# Designing an antibody Fv against SWC7

The target is SWR1-complex protein 7 (SWC7) from Kluyveromyces lactis: MSTQNDSIALLLLQITLYHQQELAHADSSLSLDELLVEPIVDNTVVEKFTSHSMVQIYAPELAPLNIRSIKGLISDLFTNTNIQEPKNLITLANHYYSERLNYLQEEKIPELIQQMKDEYRKLAE

The starting Fv, with heavy (HC) and light (LC) chains each numbered sequentially: VH: EVQLVESGGGLVQPGGSLRLSCAASGFTFSSYSMNWVRQAPGKGLEWVSYISSSGDYIYYADSVKGRFTISRDNAKNSLSLQMNSLRDEDTAVYYCARDRTYTSGWLYTYYGMDVWGQGTTVTVSS VL: DIQMTQSPSSVSASVGDRVTITCRASQGIRSWLAWYQQKPGKAPKFLIYKASSLQSGVPSRFSGSGSGTDFTLTISSLQPEDFATYYCQQANSFPYTFGGGTKVEIK

Folding the sequences together gives this model.
Amino acid sequence: MSTQNDSIALLLLQITLYHQQELAHADSSLSLDELLVEPIVDNTVVEKFTSHSMVQIYAPELAPLNIRSIKGLISDLFTNTNIQEPKNLITLANHYYSERLNYLQEEKIPELIQQMKDEYRKLAE
Amino acid sequence: EVQLVESGGGLVQPGGSLRLSCAASGFTFSSYSMNWVRQAPGKGLEWVSYISSSGDYIYYADSVKGRFTISRDNAKNSLSLQMNSLRDEDTAVYYCARDRTYTSGWLYTYYGMDVWGQGTTVTVSS
Amino acid sequence: DIQMTQSPSSVSASVGDRVTITCRASQGIRSWLAWYQQKPGKAPKFLIYKASSLQSGVPSRFSGSGSGTDFTLTISSLQPEDFATYYCQQANSFPYTFGGGTKVEIK
């Protein structure tokens, strides 16, 4: 899975998780603990995800997806993500955050540091 | 310094309209949810409305639902309250207030309202 | 909606007195309760969040306790600047609701 896919997965999980917290805060009959395992996915989640600049720029094929397809993506994250902890929105988000953080530390930051060193050498010449 | 400054209050007849504004400075306005809270003369505090930092989540007290509209413009650091079909019981000082949340991991908690403006007075009278 | 019942509605006290104000929620609100101080003609001032945590800059003579439905604000030694009206507010769910207020005044 590419690093773009991990970032898009994390975005969808963050939007979905934030939505559950708002729903539970607005309706005391909803249990956040239950929503973390079986989230409510409605048009708010769909619109926030498909209109997000990361989706528009890095995954434009996802922008026209409907609610059924977005529910499918979330179900796939629960089914296909291989983690040791019991699966919920938080443990899945932690997984994709860690994958993204590892990429930045091991590959991207060293690449940017080298680019900066090259830029400074050119200016000194 | 962190500041909230309300404006737009005044005298209006029943059934009239007013638009309140709240100018924010000294903090990253787009990172905070905001509230309107009112206080009738000699009475306690009453929450009126809430808007999330992005504007995607909006809630109203039942007493104002359908008549008041909260909005924000994050580019201009401003919060607004459009008040329509005003009634005598809407007479109050209206405060804008910054909602304080705490985030631990992916979860957040509402703490209350940590910064308040000075208030603007709305009087609804025949 | 969660009703917040504050008591007493007023208390007369002298400088140096210990003052206790109670707030009762009509249903459980965990520890998601705030306390505010308001002086005449001024906006409310945020004192305590999460029932017992002091906001930065609030004197240590103020303390809060409780969880669930019963909460207490205590001023351990009343100072002249503490004569004001105090409000509790639940942040557990919308609509946010306030107690009716407690006026602390000079005996």

All structures and binding outcomes here are computed predictions, not experimental measurements.

## The contacts around target Q21 and E22

HC Y102S+Y108H replaces two CDR-H3 tyrosines. HC Y102 has no stable target contact, while HC Y108 rests against target Y18 and Q21, hydrogen-bonding to E22 and, through its backbone, to Q21. In which direction, if any, does binding move?

Prediction: Slightly downward, so the starting Fv remains the working design. HC S102 makes no stable contact either, and HC H108 keeps the packing but loses both hydrogen bonds. That loss may contribute, though neither mutation is tested alone.

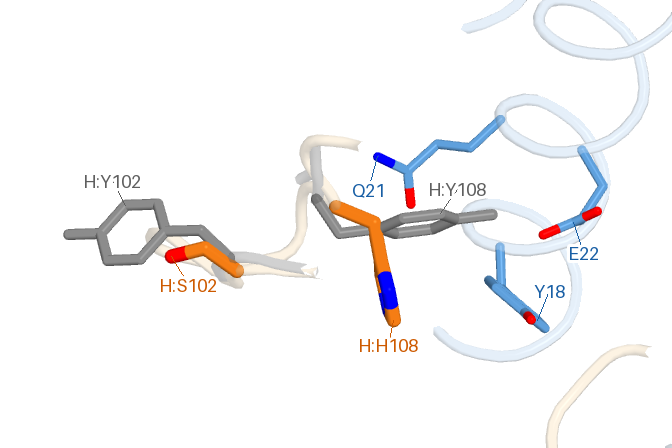
HC Y102S+Y108H with target Y18, Q21 and E22, showing old side chains in gray, new ones in orange and target residues in blue. Throughout, dashed lines are the polar contacts of just the one model drawn; the text goes by what most predictions agree on, which may be fewer bonds.

HC Y108Q+Y110W + LC F94Y changes HC Y108 again, along with two residues lying against target H25. HC Y110 also hydrogen-bonds to target E22, while LC F94 touches A26 and bonds to H25 backbone to backbone. Does this variant loosen the hold?

Prediction: No, the modelled hold is about the same, and the working design stays. HC Q108 keeps only its backbone bond, HC W110 lies against target Q21 and H25 without bonding to E22, and LC Y94 preserves the phenylalanine's contacts. The broader tryptophan may offset packing lost elsewhere.

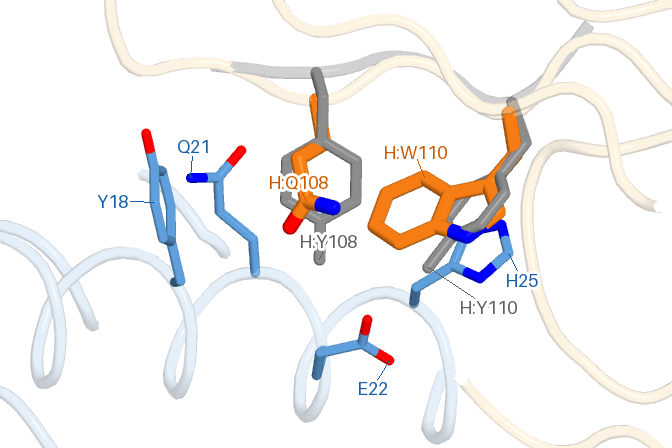
HC Y108Q+Y110W with target Y18, Q21, E22 and H25.

HC Y50R puts a positive charge in CDR-H2, where the tyrosine only grazes target E22. Is this variant at least as good as the working design?

Prediction: Yes, it roughly matches it in predicted binding, but is not kept. The arginine also just grazes E22 and forms no salt bridge, suggesting that a nearby opposite charge is not enough.

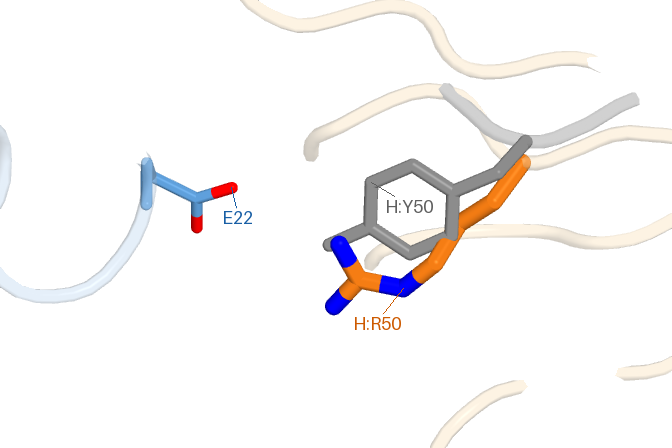
HC Y50R beside target E22.

## CDR-H3 and the patch around target L17 and I90

HC W106Y + LC W32S replaces two tryptophans. HC W106 nestles among target L10, Q14, L17, I90, A93 and Y97, hydrogen-bonding to N94 and, through its backbone, to Q21. LC W32, in CDR-L1, brushes target H25. Is it true that binding is unaffected?

Prediction: No, computed binding drops sharply, and the variant is discarded. No reliable bound arrangement emerges, so new contacts cannot be described. Tyrosine plausibly covers this largely nonpolar patch less well than tryptophan, but the LC mutation may share the blame.

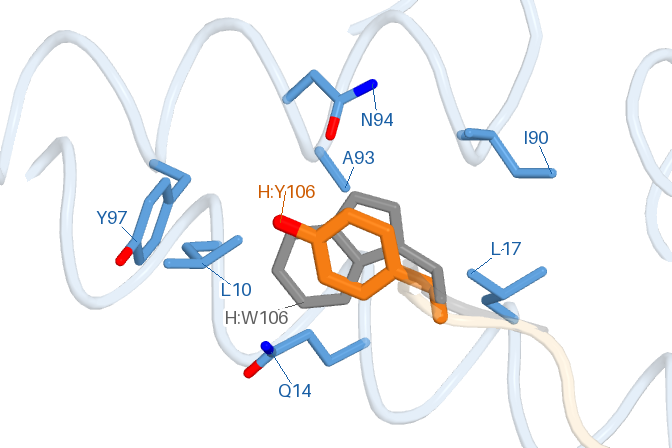
HC W106Y with target L10, Q14, L17, I90, A93, N94 and Y97.

## The loops along target Y18 to S28

LC A91S+F94Y alters CDR-L3, where both residues make backbone hydrogen bonds to target H25 and the phenylalanine leans on H25 and A26. How does this variant bind compared with the working design?

Prediction: It is expected to bind slightly more tightly and becomes the working design. Those contacts persist, while LC Y94 and HC Y59 gain hydrogen bonds to target E22. The tyrosine's added hydroxyl suits a carboxylate and may help, although LC F94Y made no such bond in its earlier, neutral combination.

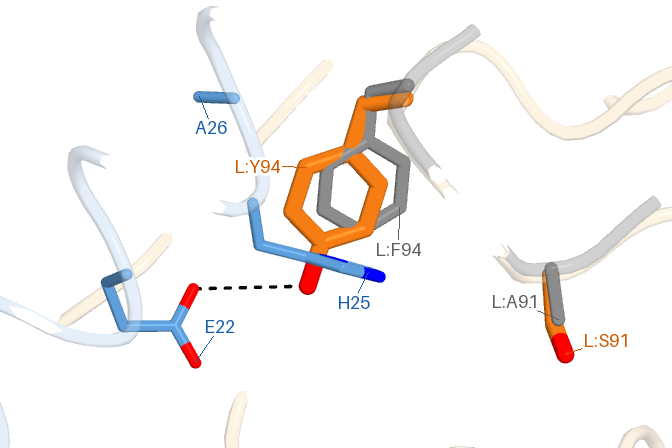
LC A91S+F94Y with target E22, H25 and A26.

HC Y108H + LC S93R changes both CDR3 loops. HC Y108 currently sits against target Y18 and Q21, with a backbone bond to Q21, and LC S93 hardly reaches H25. What happens to binding?

Prediction: It likely goes up, and both mutations are carried forward. HC H108 retains the Y18 contact and the backbone bond. LC R93 extends to target S28 and hydrogen-bonds to the backbone of A24. This longer reach is a plausible explanation, since HC Y108H appeared earlier in a slightly poorer variant, but the arginine is not tested separately.

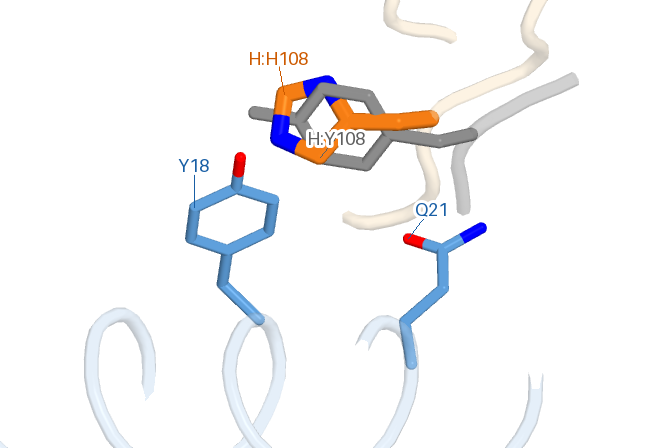
HC Y108H with target Y18 and Q21.

HC S54D+H108R introduces two charges. HC S54, in CDR-H2, skims target K48, while HC H108 touches Y18 and bonds through its backbone to Q21. Which way, if any, does binding shift?

Prediction: There is no clear shift in computed binding, and neither mutation is kept. HC D54 forms a salt bridge with target K48, and HC R108 adds one with E22 plus a hydrogen bond to Y18. The cost of stripping water from these charges, or lost contacts such as HC L107 with target I90, may cancel the gains.

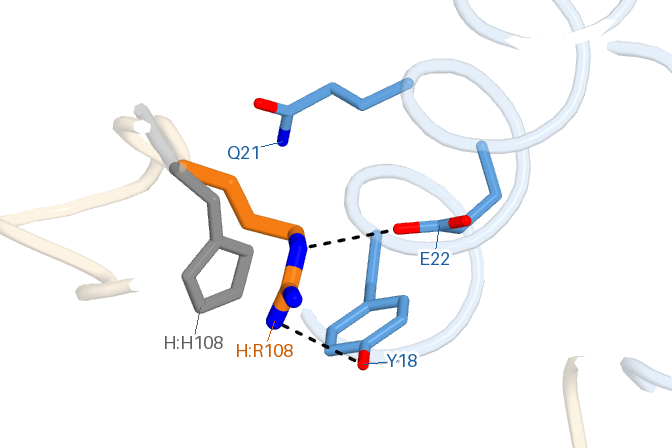
HC H108R with target Y18, Q21 and E22.

HC L107D swaps a CDR-H3 leucine, seated against target Q21 and I90, for aspartate. Does it weaken the hold on the target?

Prediction: Yes, the modelled hold is far weaker, so leucine stays. The aspartate loses I90 and scarcely meets Q21. Its neighbors suffer too: HC W106 loses target Y97, and HC H108 loses its Y18 contact and Q21 bond. A short, charged side chain probably suits this nonpolar spot poorly and unsettles the loop.

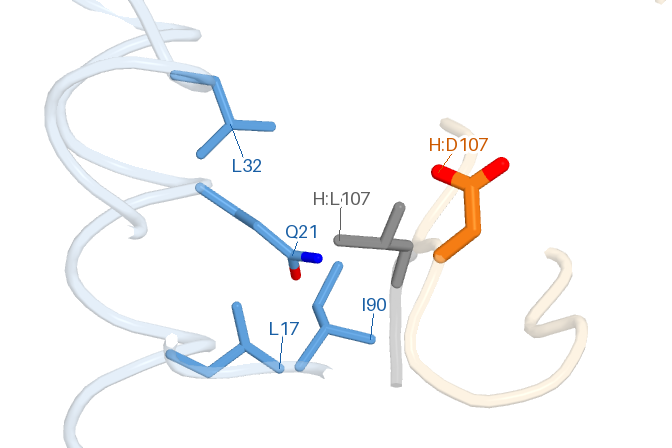
HC L107D with target L17, Q21, L32 and I90.

HC S52N+H108Q + LC S91A spans three loops. HC S52 brushes target Y18, HC H108 contacts Y18 and Q21, and LC S91 makes a backbone bond to H25. Does this variant at least equal the working design?

Prediction: Yes, expected binding is about equal, and the working design is unchanged. HC N52 remains peripheral, HC Q108 adds Q21 packing and an E22 hydrogen bond, and LC A91 loses its H25 bond. These gains and losses may balance.

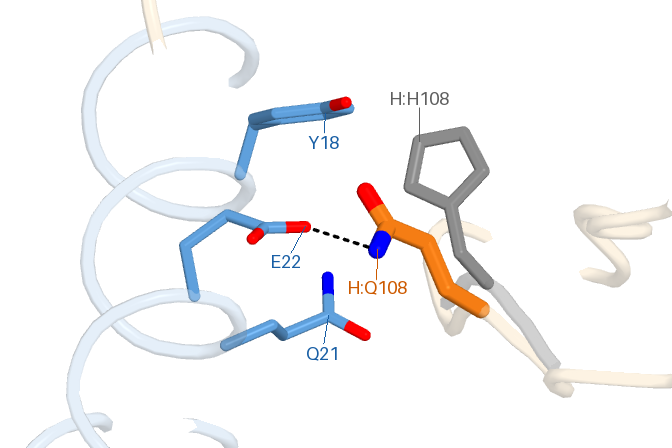
HC H108Q with target Y18, Q21 and E22.

## Target K48 and the rim around E22 and H25

HC S54D+Y102S+Y110W regroups earlier mutations. HC S54 lightly touches target K48, HC Y102 has no lasting contact, and HC Y110 bonds to E22 while resting on H25. Is it true that binding stays the same?

Prediction: No, predicted binding rises slightly, making this the working design. HC D54 forms a salt bridge with K48, HC W110 spreads across Q21, E22 and H25, and HC S102 stays off the target. Charge pairing and broader packing may help, but each mutation has also appeared in a variant that brought no gain.

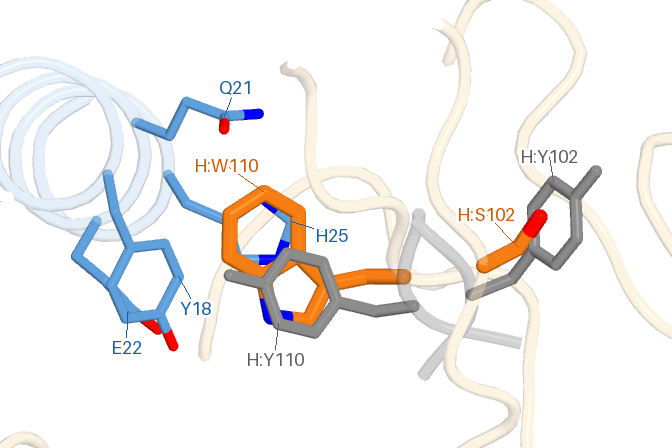
HC Y102S+Y110W with target Y18, Q21, E22 and H25.

HC S102K + LC N92H replaces a serine with no regular target partner and a CDR-L3 asparagine whose backbone bonds to target H25. How does its binding compare with the working design's?

Prediction: It is modelled to bind about as well and is not adopted. HC K102 finds no steady partner, and LC H92 keeps the bond, presumably because a backbone interaction can survive a side-chain swap.

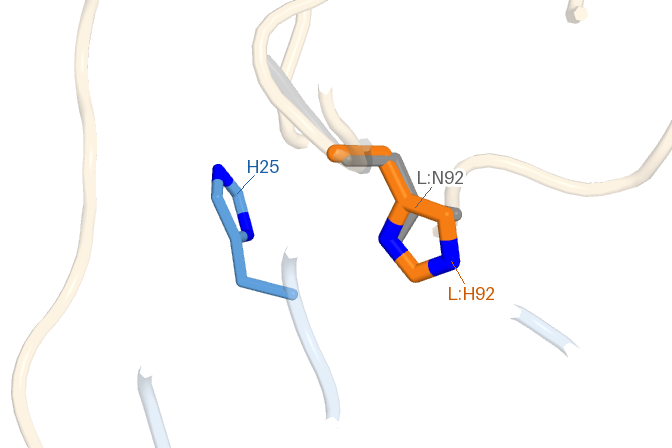
LC N92H beside target H25.

HC S52R puts a long, charged side chain in CDR-H2, where serine just reaches target Y18 and E22. What becomes of binding?

Prediction: It likely goes down, so serine stays. The arginine presses against E22 and forms a salt bridge, but HC Y57 loses its packing with target Y18, as does HC W106 with Q14 and N94. Since the smaller asparagine was tolerated in an earlier combination, arginine's bulk may be disturbing the fit.

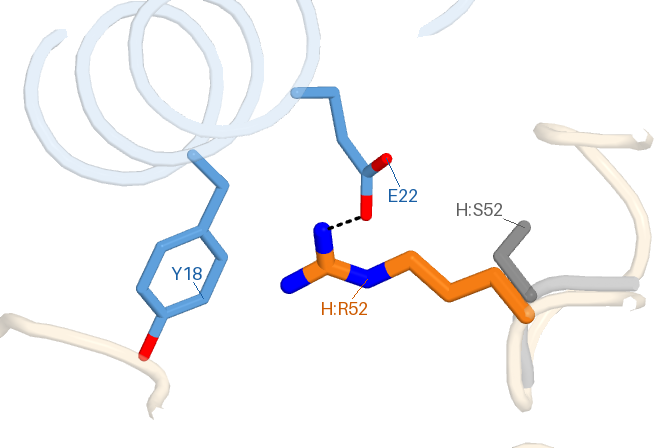
HC S52R with target Y18 and E22.

HC S33N+H108Q changes a CDR-H1 serine with no persistent contact and the histidine that touches target Y18 and bonds to Q21. Does binding move up, down or neither?

Prediction: Neither, as computed binding is essentially level, and the variant is set aside. HC N33 only grazes Y18, and HC Q108 reproduces the histidine's contacts, which may explain the tie.

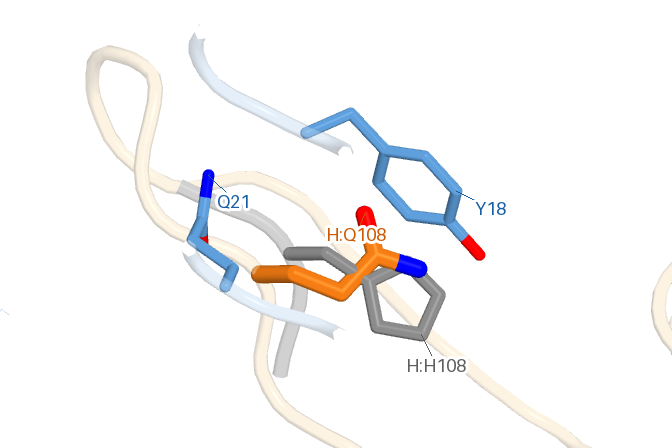
HC H108Q with target Y18 and Q21.

HC G55S+W110Y replaces a CDR-H2 glycine lacking stable contacts and the tryptophan covering target Q21, E22 and H25. Does this reduce the hold?

Prediction: No, the expected hold is about the same, and the working design stands. HC S55 gains no lasting contact, while HC Y110 keeps H25 and trades the wider packing for an E22 hydrogen bond. Either aromatic residue appears workable.

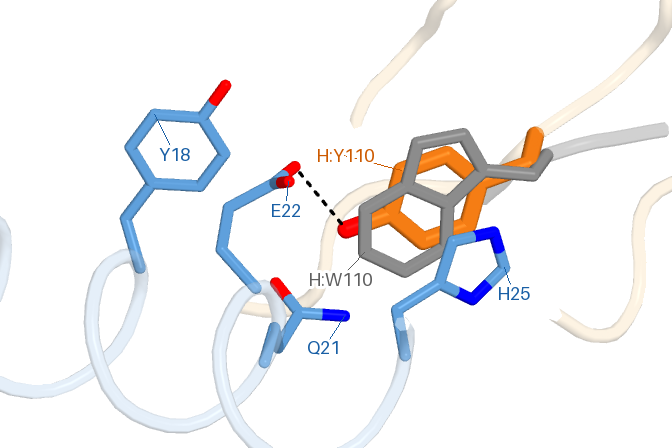
HC W110Y with target Y18, Q21, E22 and H25.

## The whole interface

The best design carries HC S54D+Y102S+Y108H+Y110W and LC A91S+S93R+F94Y. It has a confidently modelled interface and is predicted to bind far better than the starting Fv.

Its sequence is: VH: EVQLVESGGGLVQPGGSLRLSCAASGFTFSSYSMNWVRQAPGKGLEWVSYISSDGDYIYYADSVKGRFTISRDNAKNSLSLQMNSLRDEDTAVYYCARDRTSTSGWLHTWYGMDVWGQGTTVTVSS VL: DIQMTQSPSSVSASVGDRVTITCRASQGIRSWLAWYQQKPGKAPKFLIYKASSLQSGVPSRFSGSGSGTDFTLTISSLQPEDFATYYCQQSNRYPYTFGGGTKVEIK

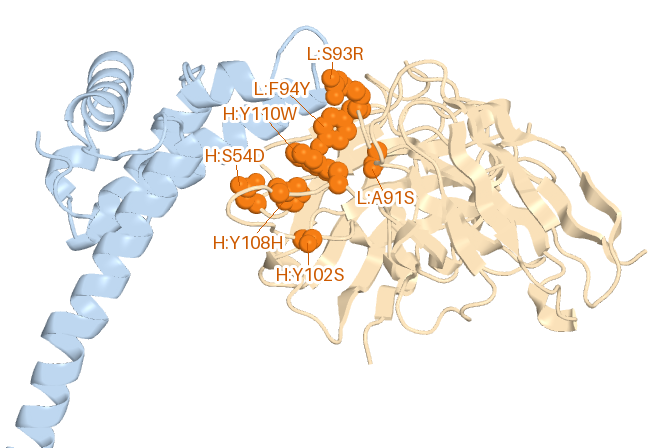
The final complex, with the target in pale blue, the binder in pale orange and side chains that differ from the start as orange spheres.

Against SWC7, the predictions favor a hydrophobic CDR-H3 anchor: HC W106 on the patch around target L17, I90 and Y97, with HC L107 beside it. Near target Y18 to H25, they favor keeping HC Y57 and an aromatic residue at HC 110. HC 108 accepts histidine, glutamine or arginine in variants that preserve its backbone bond to target Q21.

The favored designs also hold target H25 through CDR-L3 backbone bonds, offer E22 a hydroxyl from LC Y94, reach S28 with the long LC R93, and meet K48 with acidic HC D54 and D56. The improvements all come from combined mutations, so individual credit remains uncertain.

The predictions argue against aspartate at HC 107, arginine at HC 52, and shrinking HC W106 and LC W32 together. A new salt bridge appears to be worth little when it costs existing packing.